# Editing a nanobody against a JAB domain-containing protein

The target was a JAB domain-containing protein from Chloroflexota.

Target sequence: MAKRPTALKIPRSILNQAYRQARRSFPNECCGWLSGSRDSDEVSRIRECVNAQSSGNHPTKPSRTAEIAYVFTSTDLIDLYHSLDTKMPARIIFHSHPNGRAYLSPTDRQVATSPWGDGPVYPVQQLVIGIDGDQIVEAALFSWSDEDLDFIEVDRYDGAHI

Starting nanobody, numbered sequentially: QVQLVESVGGLVQPGDSLRLSCAASGPNFSVFPIAWFRQVPGKEREFVSHIRRDGKAHYADSVEGRFTISRDSAKRTVYLQMNTLAPEDTAAYYCAASLPGGIWFLSGEGIQSWGQGTLVTVSS

Predicted starting complex, target first:
Amino acid sequence: MAKRPTALKIPRSILNQAYRQARRSFPNECCGWLSGSRDSDEVSRIRECVNAQSSGNHPTKPSRTAEIAYVFTSTDLIDLYHSLDTKMPARIIFHSHPNGRAYLSPTDRQVATSPWGDGPVYPVQQLVIGIDGDQIVEAALFSWSDEDLDFIEVDRYDGAHI
Amino acid sequence: QVQLVESVGGLVQPGDSLRLSCAASGPNFSVFPIAWFRQVPGKEREFVSHIRRDGKAHYADSVEGRFTISRDSAKRTVYLQMNTLAPEDTAAYYCAASLPGGIWFLSGEGIQSWGQGTLVTVSS
Repeated sequence: MAKRPTALKIPRSILNQAYRQARRSFPNECCGWLSGSRDSDEVSRIRECVNAQSSGNHPTKPSRTAEIAYVFTSTDLIDLYHSLDTKMPARIIFHSHPNGRAYLSPTDRQVATSPWGDGPVYPVQQLVIGIDGDQIVEAALFSWSDEDLDFIEVDRYDGAHI
Repeated sequence: QVQLVESVGGLVQPGDSLRLSCAASGPNFSVFPIAWFRQVPGKEREFVSHIRRDGKAHYADSVEGRFTISRDSAKRTVYLQMNTLAPEDTAAYYCAASLPGGIWFLSGEGIQSWGQGTLVTVSS
């Protein structure tokens, strides 16, 4: 019995929209989500969100780092969770890494995982876009695996000259 | 903006039980995890319990096994059943609506609304 999650499909046009948002935000991290029909394995829409980390700076929290520095605004987060009850739910959360690398860091994994061992805090896959000053270097898609009790890479994408 | 009102707390003896309720009004109740925190004067507010929109609940180690959180979505109310109370449980108890996702609510950072607080005193 295979319990391994399968990658949702991201149309190139949607992926490129996320890439362009990452470019506009560079060197800051971008964030948002991709939504699609509950009955489909493919996302079809993008919500570009505002990364609240820089606008809601917390100088008393020095343990917060740029690697956990995407924070949805309250409005975006509420909208994300409302979407889960629609026919067009959020299916993938995305963010960018300005160091060019598309991986879930230990900090990304910690933030996305319940401290009580009952799985991910978001019921979505995670797209990470590696970007540097010259180009989108790579992107990768991660999903929670109940068998591994961790996120695993389920797809990977070429970069772009964006 | 969601608003939260706690029930009246009380003065009880060690070993007693007490049930707190948190009534919610305003928009977006259905998406917020609801949490209980407590605070001893002069100390930082500490996490007690939360219940997510899907009904999953978690507890601080110090109360697990003694406290039970539950949610009645139709009444827009969250309950905290506190059994086997001890003097260490004496505190002001606050319900809170947190942003969904993440774990920042353990420190109180992702809280969108706080109740006014209600005092629970367990005699020593």

All structures and binding effects described here came from computational prediction, not laboratory measurement.

## Variant 1

The first edit was I to R at position 103, in the nanobody's CDR3 loop, where isoleucine rested against target P115. The modelled interface improved, making this variant the reference, the design to build on. Arginine kept that contact and added a hydrogen bond to the backbone of target T113, a plausible source of the gain.

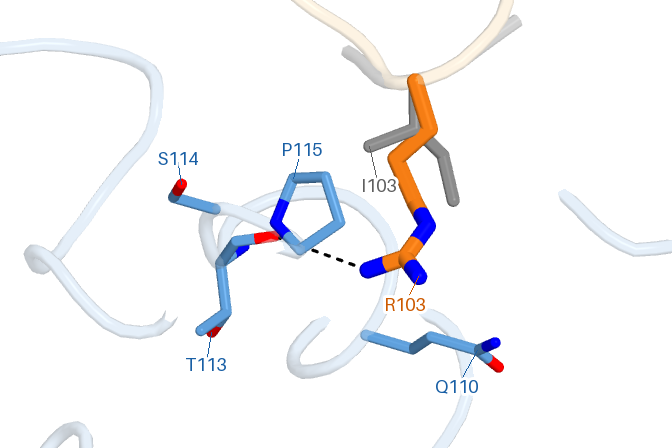
I to R at position 103, with the old side chain gray, the new one orange, and target Q110, T113, S114 and P115 blue. Each close-up shows one of several predicted models, with close polar atoms joined by dashes; the text counts only contacts that most of the models share.

## Variant 2

P to L at position 100 replaced a CDR3 proline touching target Y81. This was predicted to weaken binding and was dropped. Leucine met target P59 and L77 instead, while binder R103 traded target T113 and P115 for Q110. Proline restricts the backbone, so replacing it may have rearranged the loop.

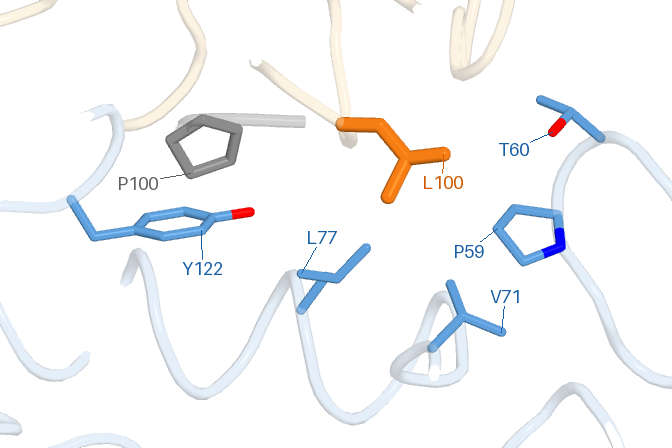
P to L at position 100, overlaid near target P59, T60 and L77.

## Variant 3

In CDR1, V to I at position 31 enlarged a side chain lying against target I78, Y81 and H82. The edit was predicted to be deleterious, so valine stayed. Isoleucine touched the same residues, leaving the decline unexplained.

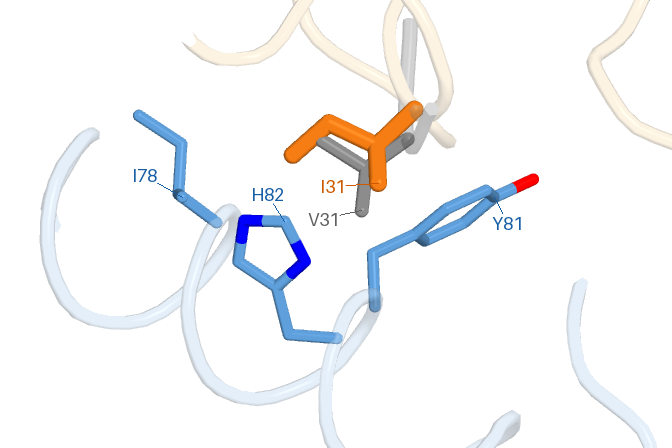
V to I at position 31, beside target I78, Y81 and H82.

## Variant 4

Next came R to Y at position 53, in CDR2. Arginine leaned on target Y81 and formed a salt bridge with D85. The modelled interface deteriorated sharply, and the reference stood. The nanobody shifted, with tyrosine touching target P123 and hydrogen-bonding to the P120 backbone. Losing the charge pairing probably removed an anchor.

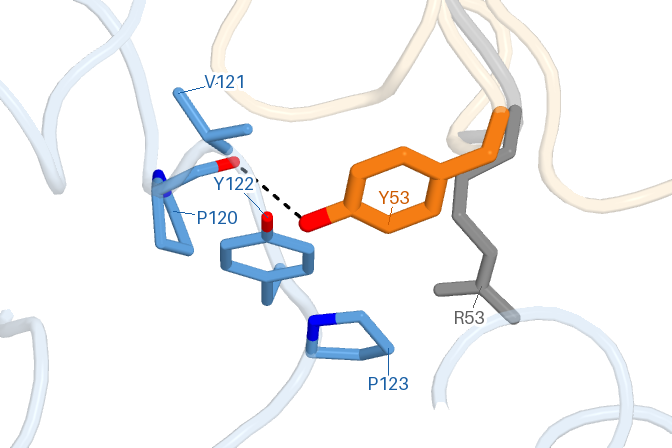
R to Y at position 53, overlaid near target P120 through P123.

## Variant 5

G to N at position 102 gave a side chain to a CDR3 residue that only grazed target V121. Expected to enhance affinity, it joined the reference. Asparagine contacted target T60, binder R103 reached target V111, and binder W104 reached target I68 and V111. The benefit may therefore have been spread along the loop.

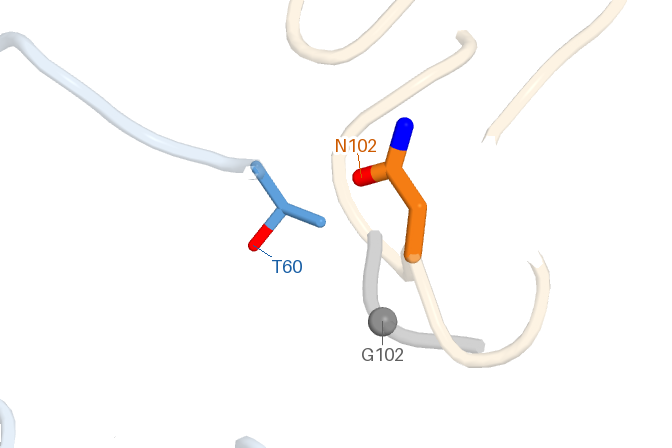
G to N at position 102, beside target T60.

## Variant 6

This variant combined F to Y at position 32, P to L at position 100 and Q to D at position 112. The phenylalanine had touched target I78 and the proline L77 and Y81; the glutamine had no stable partner. Together the edits were predicted to weaken binding, and none was kept.

The nanobody shifted, and the new side chains made little contact. Binder R52 gained a salt bridge to target D118, but binder R103 lost target T113 and P115. No single edit could be blamed.

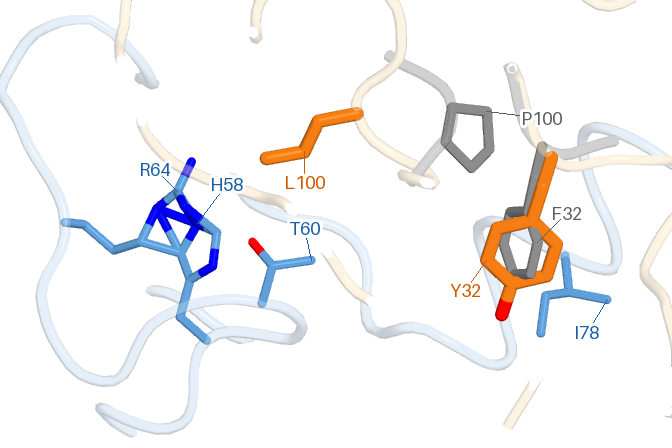
F to Y at position 32 and P to L at position 100, overlaid near target T60, R64 and I78.

## Variant 7

P to L at position 100 returned alone, now with N102 present, replacing the proline against target L77 and Y81. It was expected to reduce affinity greatly and was discarded. Leucine merely brushed target T60 and L77. Binder L99 gained contacts, but these apparently could not offset binder N28 losing target I78 and binder R103 losing target Q110 and V111.

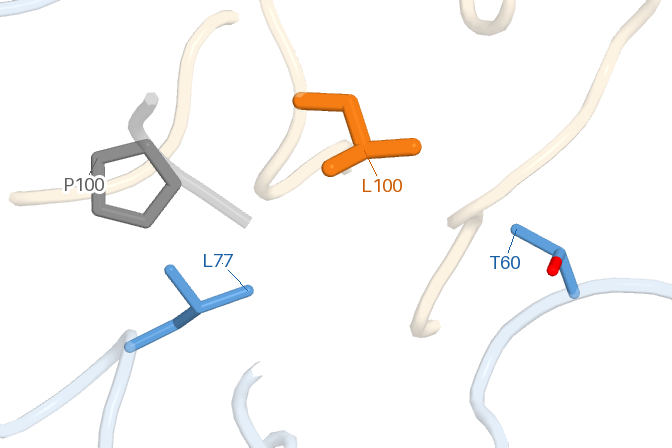
P to L at position 100, overlaid near target T60 and L77.

## Variant 8

F to Y at position 32 and P to L at position 100 were joined by P to T at position 33. Binder F32 had touched target I78, binder P100 had touched target L77 and Y81, and binder P33 had no lasting contact. The modelled interface improved, and all three edits entered the reference.

The new residues hardly met the target. Binder R52 paired with target D118, and binder L99 engaged target L77 and Y81, while binder R103 lost hydrogen bonds. Variant 6 showed those gains too, so they do not explain the outcome. Perhaps the CDR1 edits helped accommodate an altered CDR3.

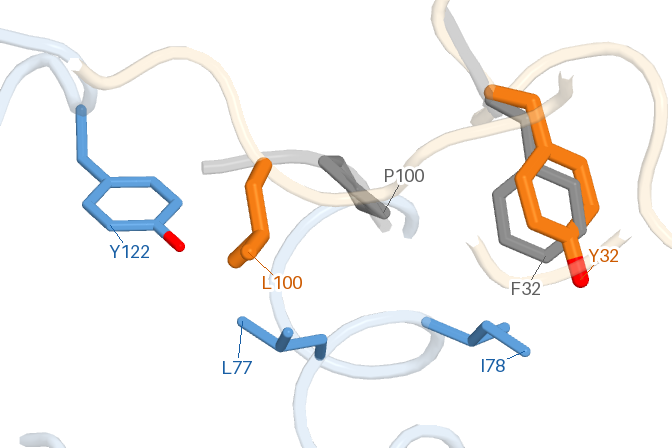
F to Y at position 32 and P to L at position 100, overlaid near target L77, I78 and Y122.

## Variant 9

The edits were H to N at position 58, S to A at position 98 and S to T at position 107. The histidine lay against target W116 and hydrogen-bonded to D118; neither serine had a consistent partner. The set was predicted to be deleterious and was left behind. In a shifted pose, asparagine kept W116 but lost the hydrogen bond, a possible cause that was never isolated.

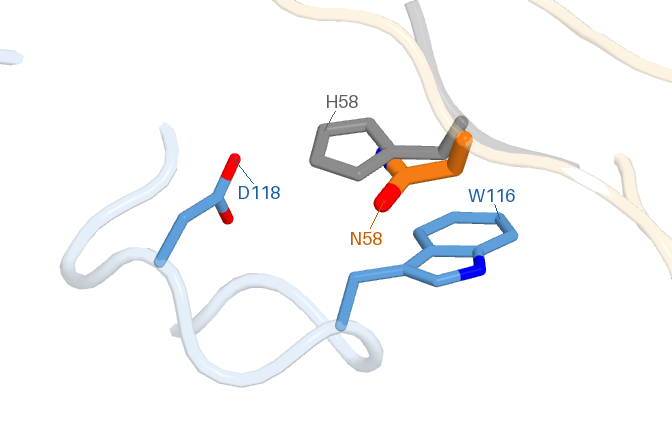
H to N at position 58, beside target W116 and D118.

## Variant 10

W to Q at position 104 removed a large ring touching target I68, Q110 and V111. The edit was predicted to be neutral, and the reference kept tryptophan. Glutamine found no stable partner, suggesting that the ring's contacts added little overall.

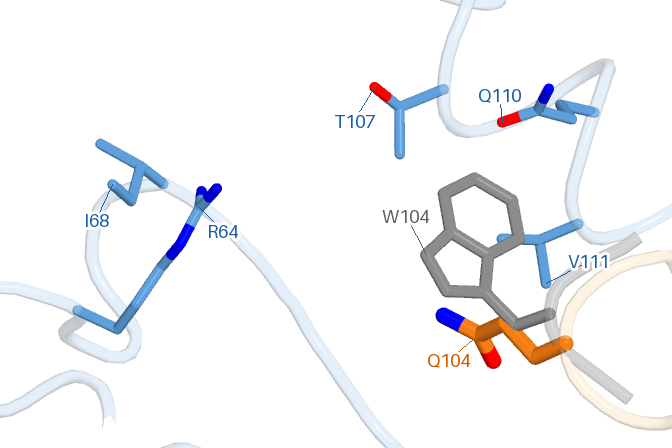
W to Q at position 104, near target I68, Q110 and V111.

## Variant 11

L to W at position 99 enlarged a CDR3 residue nestled among target S74, L77, I78 and Y81, its backbone hydrogen-bonded to Y81. The modelled interface deteriorated markedly, so leucine remained. Tryptophan preserved those contacts, but binder Q112 lost its hydrogen bond to target S74. The ring may have been too bulky here.

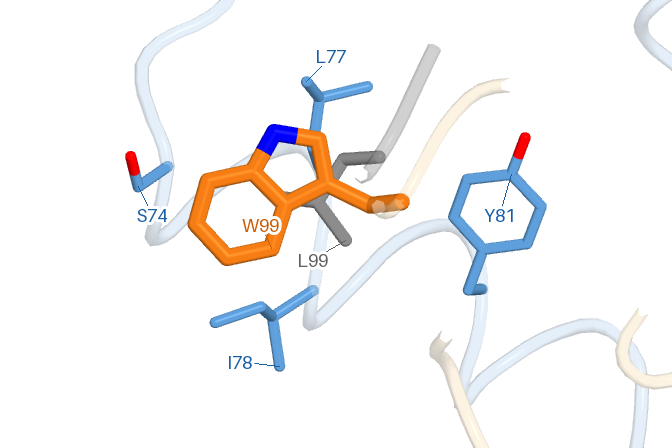
L to W at position 99, among target S74, L77, I78 and Y81.

## Variant 12

R to Q at position 103 replaced an arginine that by now only skimmed target Q110 and P115. Predicted binding was essentially unchanged, as was the reference. Glutamine hydrogen-bonded to target Q110, while binder W104 lost target V111. Positive charge seemed dispensable in this background.

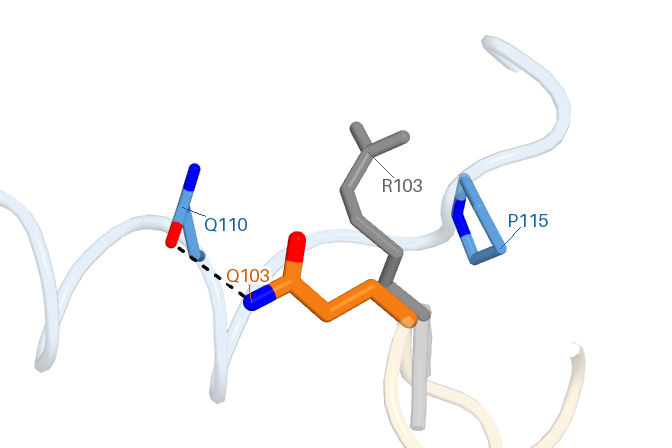
R to Q at position 103, beside target Q110 and P115.

## Variant 13

L to P at position 99 came with N to V at position 102 and F to L at position 105. The leucine had gripped target S74, L77, I78 and Y81, the asparagine had hydrogen-bonded to the target V111 backbone, and the phenylalanine had no persistent contact. The combination was predicted to weaken binding substantially and was rejected.

Proline retained only target L77 and I78, valine touched P115, and the new leucine stayed unengaged. Lost hydrogen bonds at binder positions 99 and 102 may have contributed.

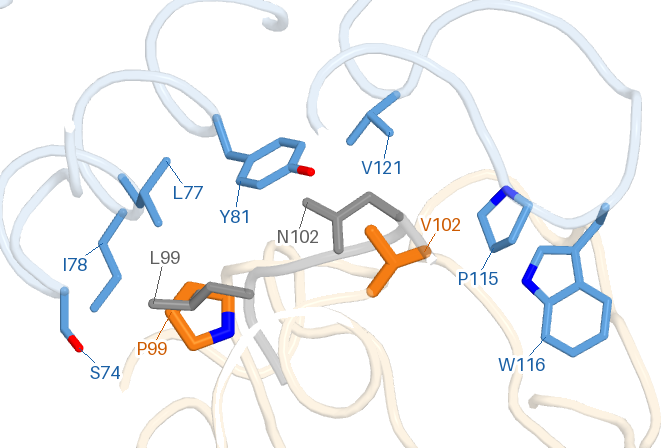
L to P at position 99 and N to V at position 102, near target L77, I78, Y81 and P115.

## Variant 14

This variant carried L to R at position 99, G to S at position 101 and E to D at position 109. The leucine occupied the same patch around target L77, the glycine grazed target S114, P115 and V121, and the glutamate formed a salt bridge with target R64. These edits were expected to reduce affinity severely and were not adopted. The nanobody could not be placed reliably. A charge on that largely hydrophobic patch is one suspect, though the other edits may have mattered.

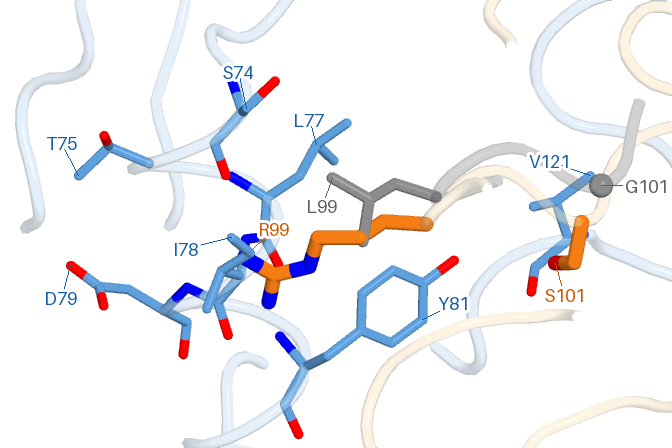
L to R at position 99 and G to S at position 101, laid onto the reference pose near target L77, I78, Y81 and V121.

## Variant 15

L to I at position 100 moved the branch point of a side chain lightly touching target L77 and Y122. Predicted to be beneficial, the edit was kept. Isoleucine made no stable target contact, so any advantage was perhaps indirect, through loop shape.

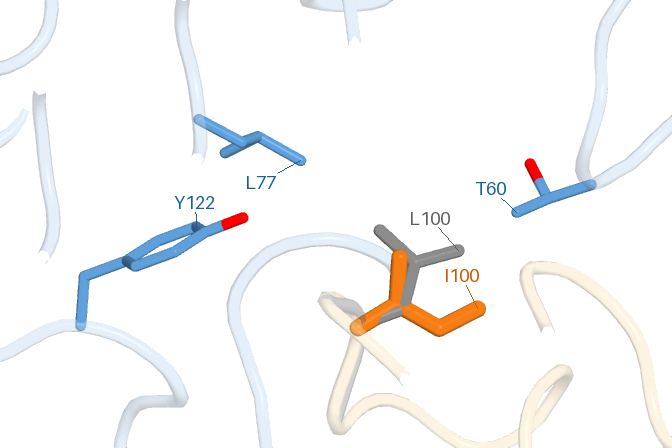
L to I at position 100, near target T60, L77 and Y122.

## What the predictions favored

Variant 15 was the best overall, with a confidently modelled interface far improved over the start. It carried Y32, T33, I100, N102 and R103.

Final sequence: QVQLVESVGGLVQPGDSLRLSCAASGPNFSVYTIAWFRQVPGKEREFVSHIRRDGKAHYADSVEGRFTISRDSAKRTVYLQMNTLAPEDTAAYYCAASLIGNRWFLSGEGIQSWGQGTLVTVSS

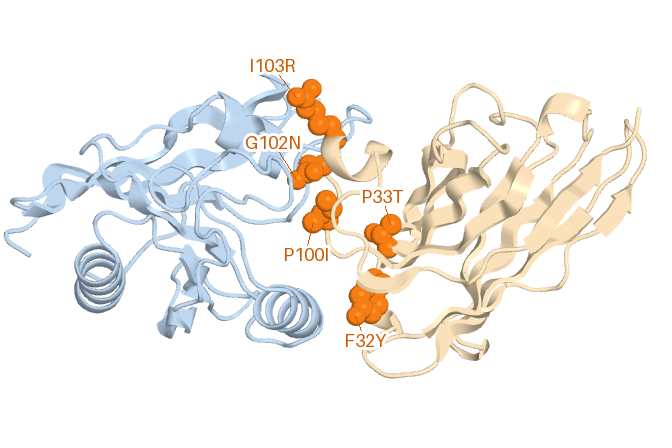
The final complex, with the target pale blue, the nanobody pale orange and changed side chains as orange spheres.

On the target helix bearing L77, I78 and Y81, the predictions favored moderately sized hydrophobic side chains: leucine at binder position 99 and valine at 31. Binder R53 supplied a positive charge opposite target D85. Around target W116, they favored the aromatic and nonpolar surfaces of binder F47, H50, H58, F105 and L106, with binder R52 and H58 engaging target D118, although none of these was edited alone.

Near target Q110 to P115, polar residues suited binder positions 102 and 103, while 104 tolerated losing its ring. The predictions argued against enlarging binder residues 31 or 99, exchanging R53 for tyrosine, or replacing P100 with leucine without the accompanying edits at 32 and 33.